The starting design was a 74-residue minibinder directed against a GIY-YIG domain-containing protein from Bacteroidota. How it sat on the target was uncertain, because the prediction did not settle on a reliable placement. None of the binders described here was made or assayed; all structures and effects on binding are predictions.

The target, possibly a single domain of the full protein: MRKTQELLAELEKYENKGRFQFRINDVLSLVCNIPIRKDYSGLYAFYSENKELVYVGISGREGSEGNIIHRKDGLRGRFLTGKQFGQRRSISLPIQMKLDGISTLEIHWFVTCGDNAKDIPRPIEKAIIEMFKLENNGKRPKWNKRD

The starting binder: QKKKKMTEEDKQDKQDRQQFFKRLMELLKKDPSAFDGVDPSTILEVLKDIYENMGGYLPEEEKKKLEELIKKFQ

This is the structural model for those sequences.
């Protein structure tokens, strides 16, 4: 039994969650079904068509009092406008997919803080990445930054 | 005292970005058709961003090749 998959499965406890696919010729903003809510923070996970976890990212940070500080345009805004590999995700994803031979991403997202959910996303992201490293000879998911 | 040393994460982030750009440029020079499923304007935007933000740090030979690629995709 893989412990990373158990951690990922626990994310299904969040009531506000979803998934969508992104193909190289899609417009990211049109296929993205993350709600437009400035008060949503959480986590997104990318999978290749082979079900391999290739990336985990978050929106929202912990404030000095343990409170959530949402990104300007929430989880959706961070996902759409965030940078990956030095470029906006809408630009870098199709290129990186081609470079790595990936035709379709399945993107799962979870509001971990918003409405009734109160979990800061960074500890969750760290737990997933650390378990992934334990199961993969110290390697992070393919698209996550080292360290 | 005021000089900030790069953390290990910052060094790795820079290396990852450089490898992304290097891989893109190498593949485009070898086989531009490899990206037929990607909007050419997306490729052009990345190439222009590399040129504008990292061009001064590239060896002159690589900078000239980048300029040639940018013209090719215009």
């Amino acid at each position: 039994m893989r412990k990373t998959q158990e951690l990922l499965a626990e994310l299904e406890k969040y009531e506000n969650k979803g998934r969508f696919q992104f193909r190289i010729n899609d417009v990211l903003s049109l296929v993205c079904n993350i709600p437009i809510r400035k008060d949503y923070s959480g986590l997104y996970a990318f999978y290749s068509e082979n079900k391999e976890l290739v990336y985990v990212g978050i929106s929202g940070r912990e404030g000095s009092e343990g409170n959530i500080i949402h990104r300007k345009d929430g989880l959706r805004g961070r996902f759409l406008t965030g940078k990956q590999f030095g470029q906006r995700r809408s630009i870098s994803l199709p290129i990186q997919m081609k470079l790595d031979g990936i035709s379709t991403l399945e993107i799962h997202w979870f509001v971990t803080c918003g409405d009734n959910a109160k979990d800061i996303p960074r500890p969750i992201e760290k737990a997933i990445i650390e378990m992934f490293k334990l199961e993969n000879n110290g390697k992070r998911p393919k698209w996550n930054k080292r360290d | 005292q005021k000089k900030k040393k790069m953390t290990e994460e910052d060094k790795q982030d820079k290396q990852d970005r450089q490898q992304f750009f290097k891989r893109l440029m190498e593949l485009l020079k070898k086989d531009p058709s490899a990206f037929d499923g990607v909007d050419p304007s997306t490729i052009l935007e990345v190439l222009k961003d590399i040129y504008e933000n990292m061009g001064g740090y590239l060896p002159e030979e690589e900078k000239k090749k980048l300029e040639e690629l940018i013209k090719k995709f215009q």

Each candidate was built from the best design up to that point, called the parent, and compared with it.

## Candidate 1: position 23

Changing arginine 23 to glycine, in the binder's first helix, was predicted to be tolerated, with no real gain or loss. Gly23 only grazed the target's Leu99. Glycine has no side chain and usually weakens a helix, but with the parent's placement unresolved, there were no earlier contacts for comparison. The starting design remained the parent.

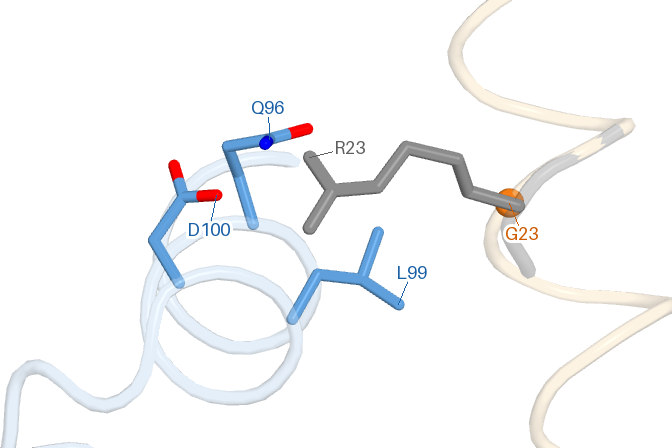
Arginine 23 to glycine near the target's Gln96, Leu99 and Asp100, with the old side chain in gray, the new in orange and target residues in blue. Each close-up shows one of several predicted models, with close polar atoms joined by dashes; the text follows the consensus of the predictions, so the two can differ.

## Candidate 2: position 23

With arginine 23 to tyrosine, the candidate came out behind in the prediction. Neither it nor the parent could be placed reliably, so contacts offered no explanation. A rigid ring may have been harder to accommodate than either a flexible chain or no side chain at all. The substitution was dropped.

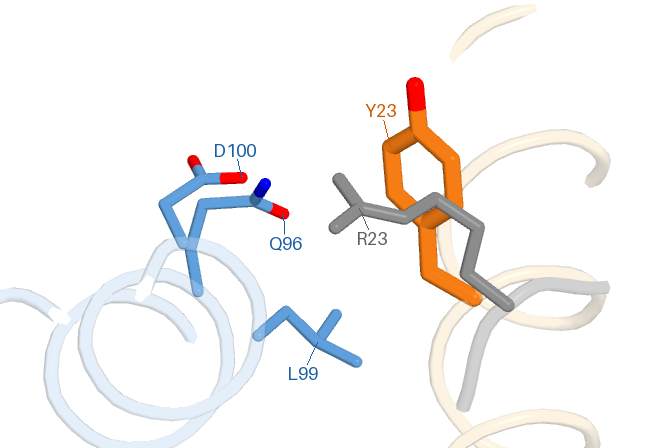
Arginine 23 to tyrosine, shown with the target's Gln96, Leu99 and Asp100.

## Candidate 3: position 24

Substituting leucine 24 to methionine, also in the first helix, was predicted to stabilize the complex. The binder now took up a defined position, with Met24 resting against Ile95 in a helix of the target. Methionine is nonpolar like leucine, but longer and unbranched, and it may have adapted more readily to that surface. This candidate became the parent.

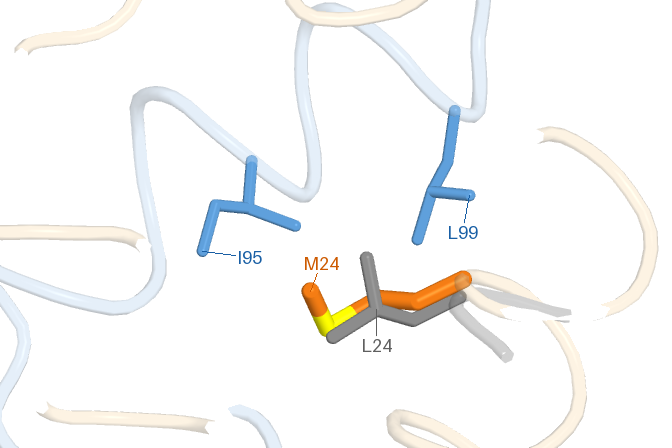
Leucine 24 to methionine, shown with the target's Ile95 and Leu99.

## Candidate 4: position 37

Glycine 37 to serine, in the loop between the binder's first two helices, left the prediction essentially level. The glycine had brushed the target's Ile24 and Asn25, whereas the serine formed a hydrogen bond to the target's Lys98. The binder's Ile43 also reached the target's Ile95, but binder residues Asp36 and Val38 lost their backbone hydrogen bond and packing, respectively, with Lys98. One way of holding the lysine appeared to have been exchanged for another, and the parent was kept.

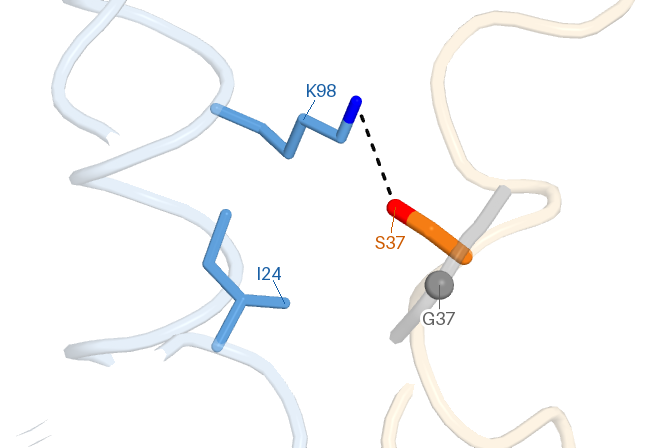
Glycine 37 to serine, shown with the target's Ile24 and Lys98.

## Candidate 5: position 38

A candidate carrying valine 38 to isoleucine scored about the same as the parent in the prediction. This loop residue had lain against the target's Ile24, Pro94 and Lys98, and the extra carbon extended its reach to Ile95. The binder's Ile43 also met Ile95, and its Ala34 gained a backbone hydrogen bond to Lys98, but its Phe35 slipped off the target's Leu99. The gains were perhaps offset by that loss, and the valine stayed.

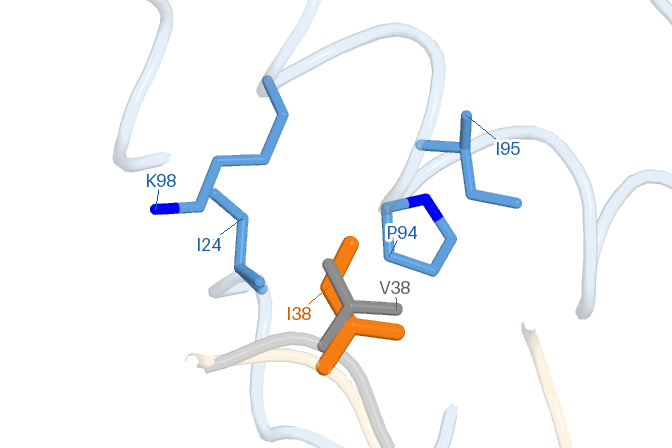
Valine 38 to isoleucine, shown with the target's Ile24, Pro94, Ile95 and Lys98.

## Candidate 6: positions 35 and 38

Phenylalanine 35 to leucine, together with valine 38 to arginine, was predicted to be severely damaging. The binder no longer had a dependable position. In the parent, these two loop residues had covered the target's Ile24, Pro94, Ile95, Lys98 and Leu99 between them. Leucine offered less surface than the ring, while arginine brought a positive charge to a largely nonpolar patch beside a lysine. Either or both could have been responsible, and neither was retained.

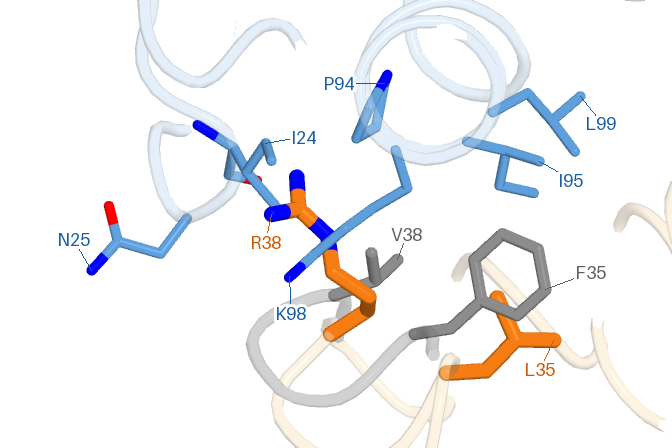
Phenylalanine 35 to leucine and valine 38 to arginine, laid onto the parent's pose, with the target's Ile24, Asn25, Pro94, Ile95, Lys98 and Leu99.

## Candidate 7: position 45

Glutamate 45 to arginine, in the binder's second helix, was predicted to be neutral. The glutamate had formed a salt bridge with the target's Arg88 and leaned on its Ile91. Reversing the charge removed the bridge but preserved the contact with Ile91, which the carbon stem of either side chain could supply. The salt bridge therefore seemed to contribute little, as is common for ion pairs open to water. The parent was unchanged.

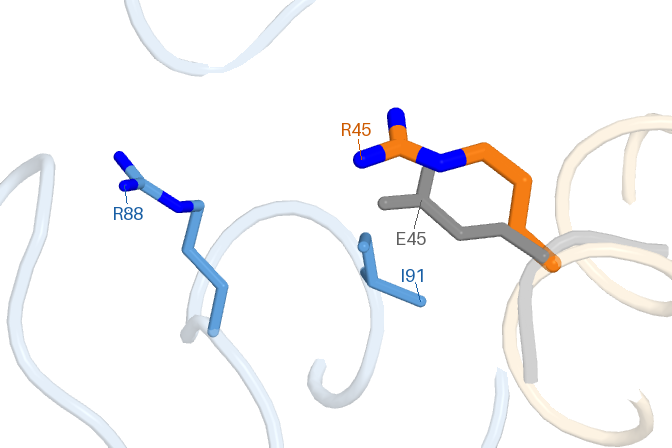
Glutamate 45 to arginine, shown with the target's Arg88 and Ile91.

## Candidate 8: position 17

When the first helix received arginine 17 to aspartate, the modelled interface deteriorated sharply. Arg17 had lain against the target's Gly86 and donated a hydrogen bond to its backbone, despite being close to the like charge of the target's Lys83. An acid might have seemed a better neighbor for that lysine, yet the binder's placement became uncertain. Aspartate is short and cannot donate such a bond, which probably mattered more than its charge. The arginine was kept.

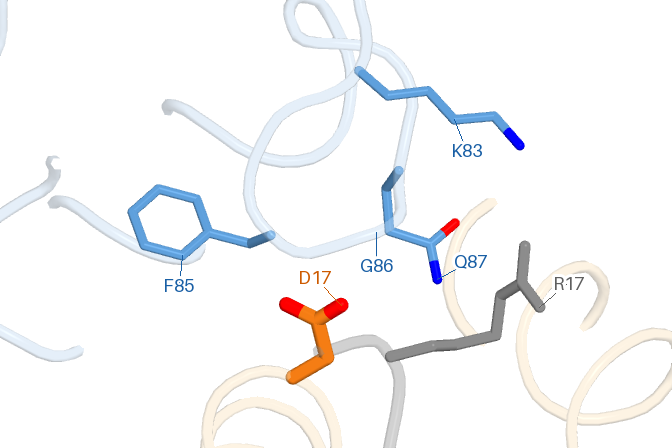
Arginine 17 to aspartate, shown with the target's Lys83, Phe85, Gly86 and Gln87.

## Candidate 9: position 35

Phenylalanine 35 to histidine was predicted to destabilize the complex greatly. The phenylalanine had spanned the target's Ile95, Lys98 and Leu99; with histidine, no reliable arrangement of the two chains emerged. A smaller, polar ring was presumably a poor cover for these hydrocarbon surfaces. This single substitution showed that position 35 was sensitive on its own, though it did not settle the leucine's part in candidate 6. It was discarded.

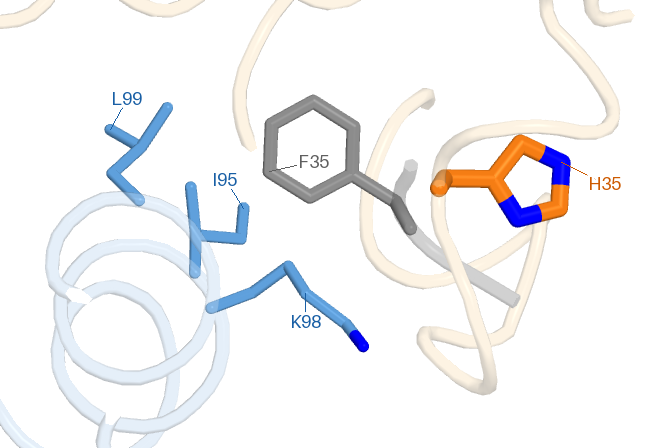
Phenylalanine 35 to histidine, shown with the target's Ile95, Lys98 and Leu99.

## Candidate 10: position 17

The candidate with arginine 17 to phenylalanine scored below the parent in the prediction. The ring settled against the target's Gly86 and Gln87 and removed the like-charge pairing with Lys83, but it could not hydrogen-bond to the Gly86 backbone. The binder's Phe20 also lost touch with Gln87, and its Asp36 lost the backbone bond to the target's Lys98. As with aspartate, relieving the repulsion apparently did not repay the loss of arginine's bond. The parent stood.

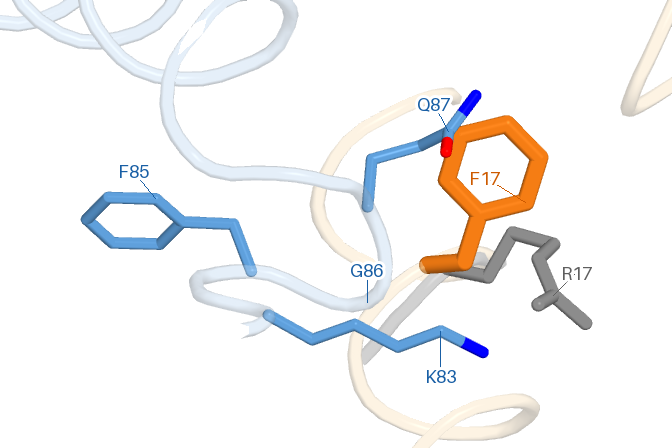
Arginine 17 to phenylalanine, shown with the target's Lys83, Phe85, Gly86 and Gln87.

## Candidate 11: positions 12 and 23

Combining glutamine 12 to tryptophan with arginine 23 to phenylalanine put the candidate far behind in the prediction. In the parent's first helix, Gln12 had just reached the target's Lys145, while Arg23 lay on the target's Leu99 and formed a salt bridge with its Asp100. With two bulky rings in their place, the binder could not be positioned with any certainty. The result echoed that of tyrosine at position 23, but the tryptophan's share could not be separated out. Both substitutions were dropped.

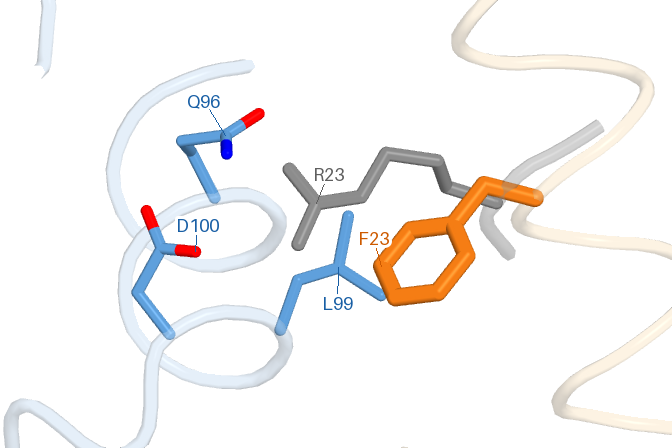
Arginine 23 to phenylalanine, shown with the target's Gln96, Leu99 and Asp100.

## Candidate 12: position 23

Arginine 23 to glutamine was predicted to be advantageous. Gln23 kept the contact with the target's Leu99 while giving up the salt bridge to Asp100. Further along the helix, the binder's Asp16 switched its salt bridge from the target's Lys145 to Arg146, and the binder's Gln12 came to rest on that same arginine. A slim, neutral side chain may have let the helix seat better than arginine or a ring did, while offering more contact than glycine. The candidate became the new parent.

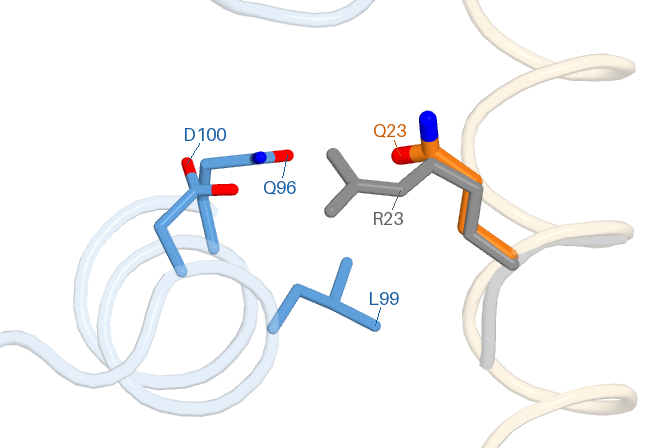
Arginine 23 to glutamine, shown with the target's Gln96, Leu99 and Asp100.

## Candidate 13: position 46

With valine 46 to serine, in the second helix, the modelled interface improved greatly. The valine had been in contact with the target's Ile91 and Ile95. The serine instead engaged the target's Gln87, forming hydrogen bonds through both its backbone and its hydroxyl. Elsewhere, the binder's Ile43 moved onto Ile95 and its Gln23 bonded to the target's Gln96, although its Val38 left the target's Pro94. The small polar residue seemed to satisfy Gln87 while a neighbor took over some of the nonpolar contact. Ser46 was carried forward.

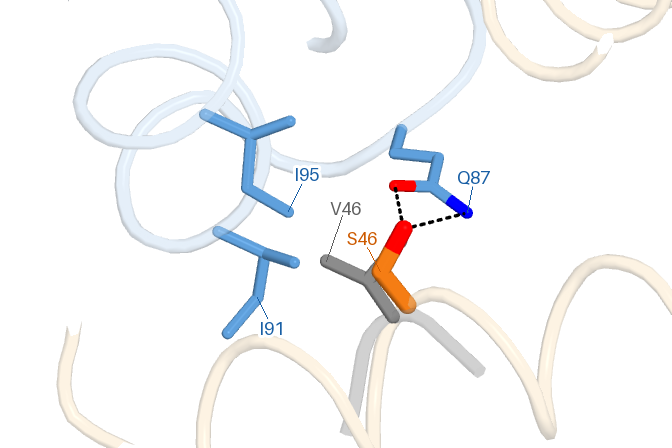
Valine 46 to serine, shown with the target's Gln87, Ile91 and Ile95.

## Candidate 14: position 17

Arginine 17 to tyrosine scored far below the parent in the prediction. Like phenylalanine, the tyrosine lay against the target's Gly86 and Gln87, and its hydroxyl did not reproduce the hydrogen bond to the Gly86 backbone. The binder's Asp49 also stopped packing against Gln87. Every replacement for Arg17 had forfeited that backbone bond, suggesting that the position called for a long, flexible donor. The arginine remained.

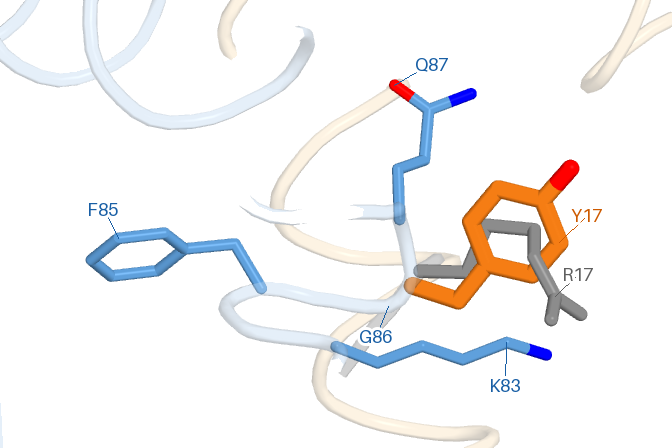
Arginine 17 to tyrosine, shown with the target's Lys83, Phe85, Gly86 and Gln87.

## Candidate 15: positions 12 and 27

Glutamine 12 to asparagine and leucine 27 to methionine, both in the first helix, together came out ahead in the prediction. The shorter Asn12 stayed against the target's Arg146 and added a hydrogen bond to it, while Met27 covered the target's Leu99 as the leucine had. The binder's Glu9 gained a salt bridge with the target's Arg78, and its Asp13 met the target's Lys83. The new contacts suggested a better anchored start to the helix, but neither substitution could be credited alone. Both passed into the parent.

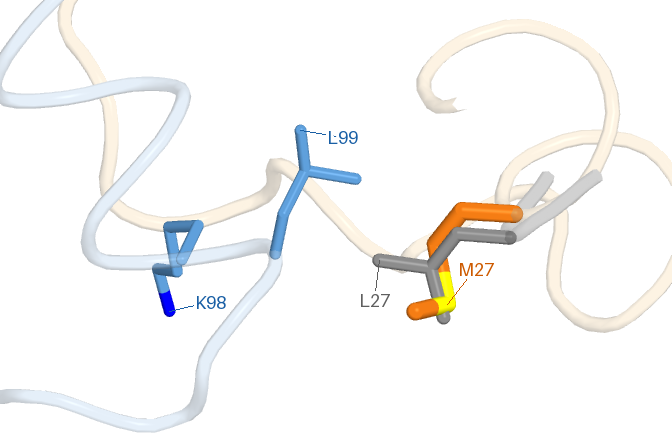
Leucine 27 to methionine, shown with the target's Lys98 and Leu99.

## Candidate 16: positions 20 and 39

Phenylalanine 20 to glutamine, paired with aspartate 39 to methionine, was predicted to destabilize the complex. From the first helix, Phe20 had reached across the target's Phe85, Gln87, Ser92, Ile95, Gln96 and Leu99. Glutamine bonded to Gln96 and the Ser92 backbone, but packed only against Ser92 and Ile95. In the loop, Met39 merely skimmed the target's Asn25, to which Asp39 had made a backbone hydrogen bond.

The binder's Asp13 gained contact with the target's Gly86, and its Gln19 a hydrogen bond to the target's Lys145. However, the bridge from the binder's Glu9 to Arg78 was lost, as were the Ser46 backbone bond and the Asp49 bond to the target's Gln87. The new polar contacts apparently could not make up for these losses, although the two substitutions were not tested separately. The parent was retained.

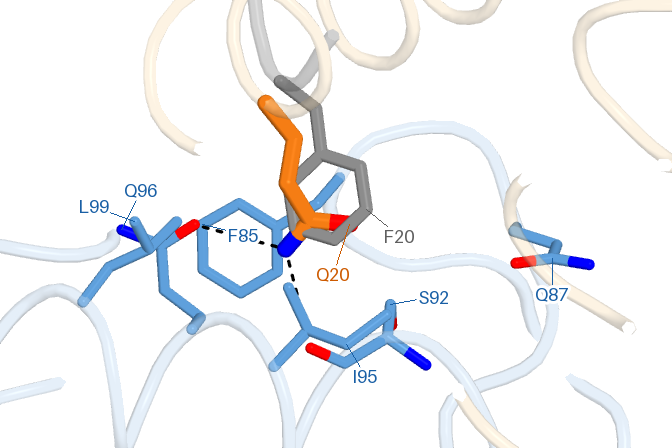
Phenylalanine 20 to glutamine, shown with the target's Phe85, Gln87, Ser92, Ile95, Gln96 and Leu99.

## The final design

The best design overall was candidate 15, which carried Asn12, Gln23, Met24, Met27 and Ser46. It scored far above the starting design in the prediction, and its interface was modelled with confidence.

Its sequence: QKKKKMTEEDKNDKQDRQQFFKQMMEMLKKDPSAFDGVDPSTILESLKDIYENMGGYLPEEEKKKLEELIKKFQ

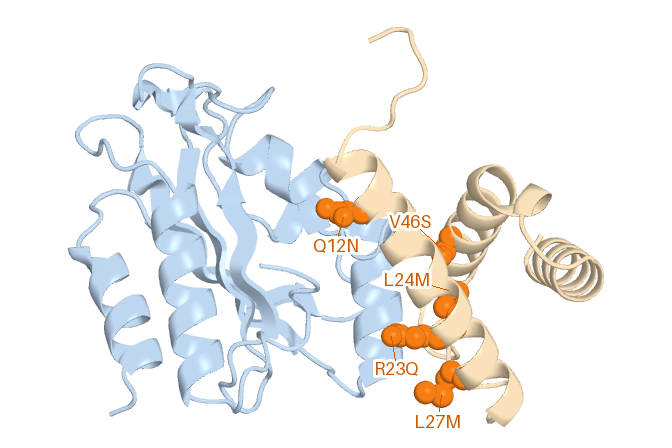
The final complex, with the target in pale blue, the binder in pale orange and the side chains that differ from the start as orange spheres.

## What the target asked of a binder

The predictions favored nonpolar cover for the target helix bearing Ile91, Ile95 and Leu99. The binder supplied it through Phe20, Met24 and Met27 in the first helix, Phe35 in the loop, and Thr42 and Ile43 in the second helix. A large nonpolar ring suited position 35 and probably position 20. Valine or isoleucine served at position 38, against the target's Ile24 and Lys98, while the binder's loop backbone bonded to the target's Lys98 and Asn25.

Around this center, the predictions favored well-placed hydrogen bonds: arginine at binder position 17 for the target's Gly86 backbone, serine at 46 alongside Asp49 for its Gln87, and glutamine at 23 for its Gln96 and Leu99. The binder's Glu9, Asn12 and Asp16 complemented the target's Arg78 and Arg146.

They disfavored rings at positions 17 and 23, an acid at 17 and histidine at 35. Tryptophan at 12, glutamine at 20, leucine at 35, arginine at 38 and methionine at 39 were suspect, but appeared only in pairs. Charge matching alone was a poor guide: the salt bridges from positions 23 and 45 were dispensable in the models, whereas Arg17 was preferred even beside a lysine.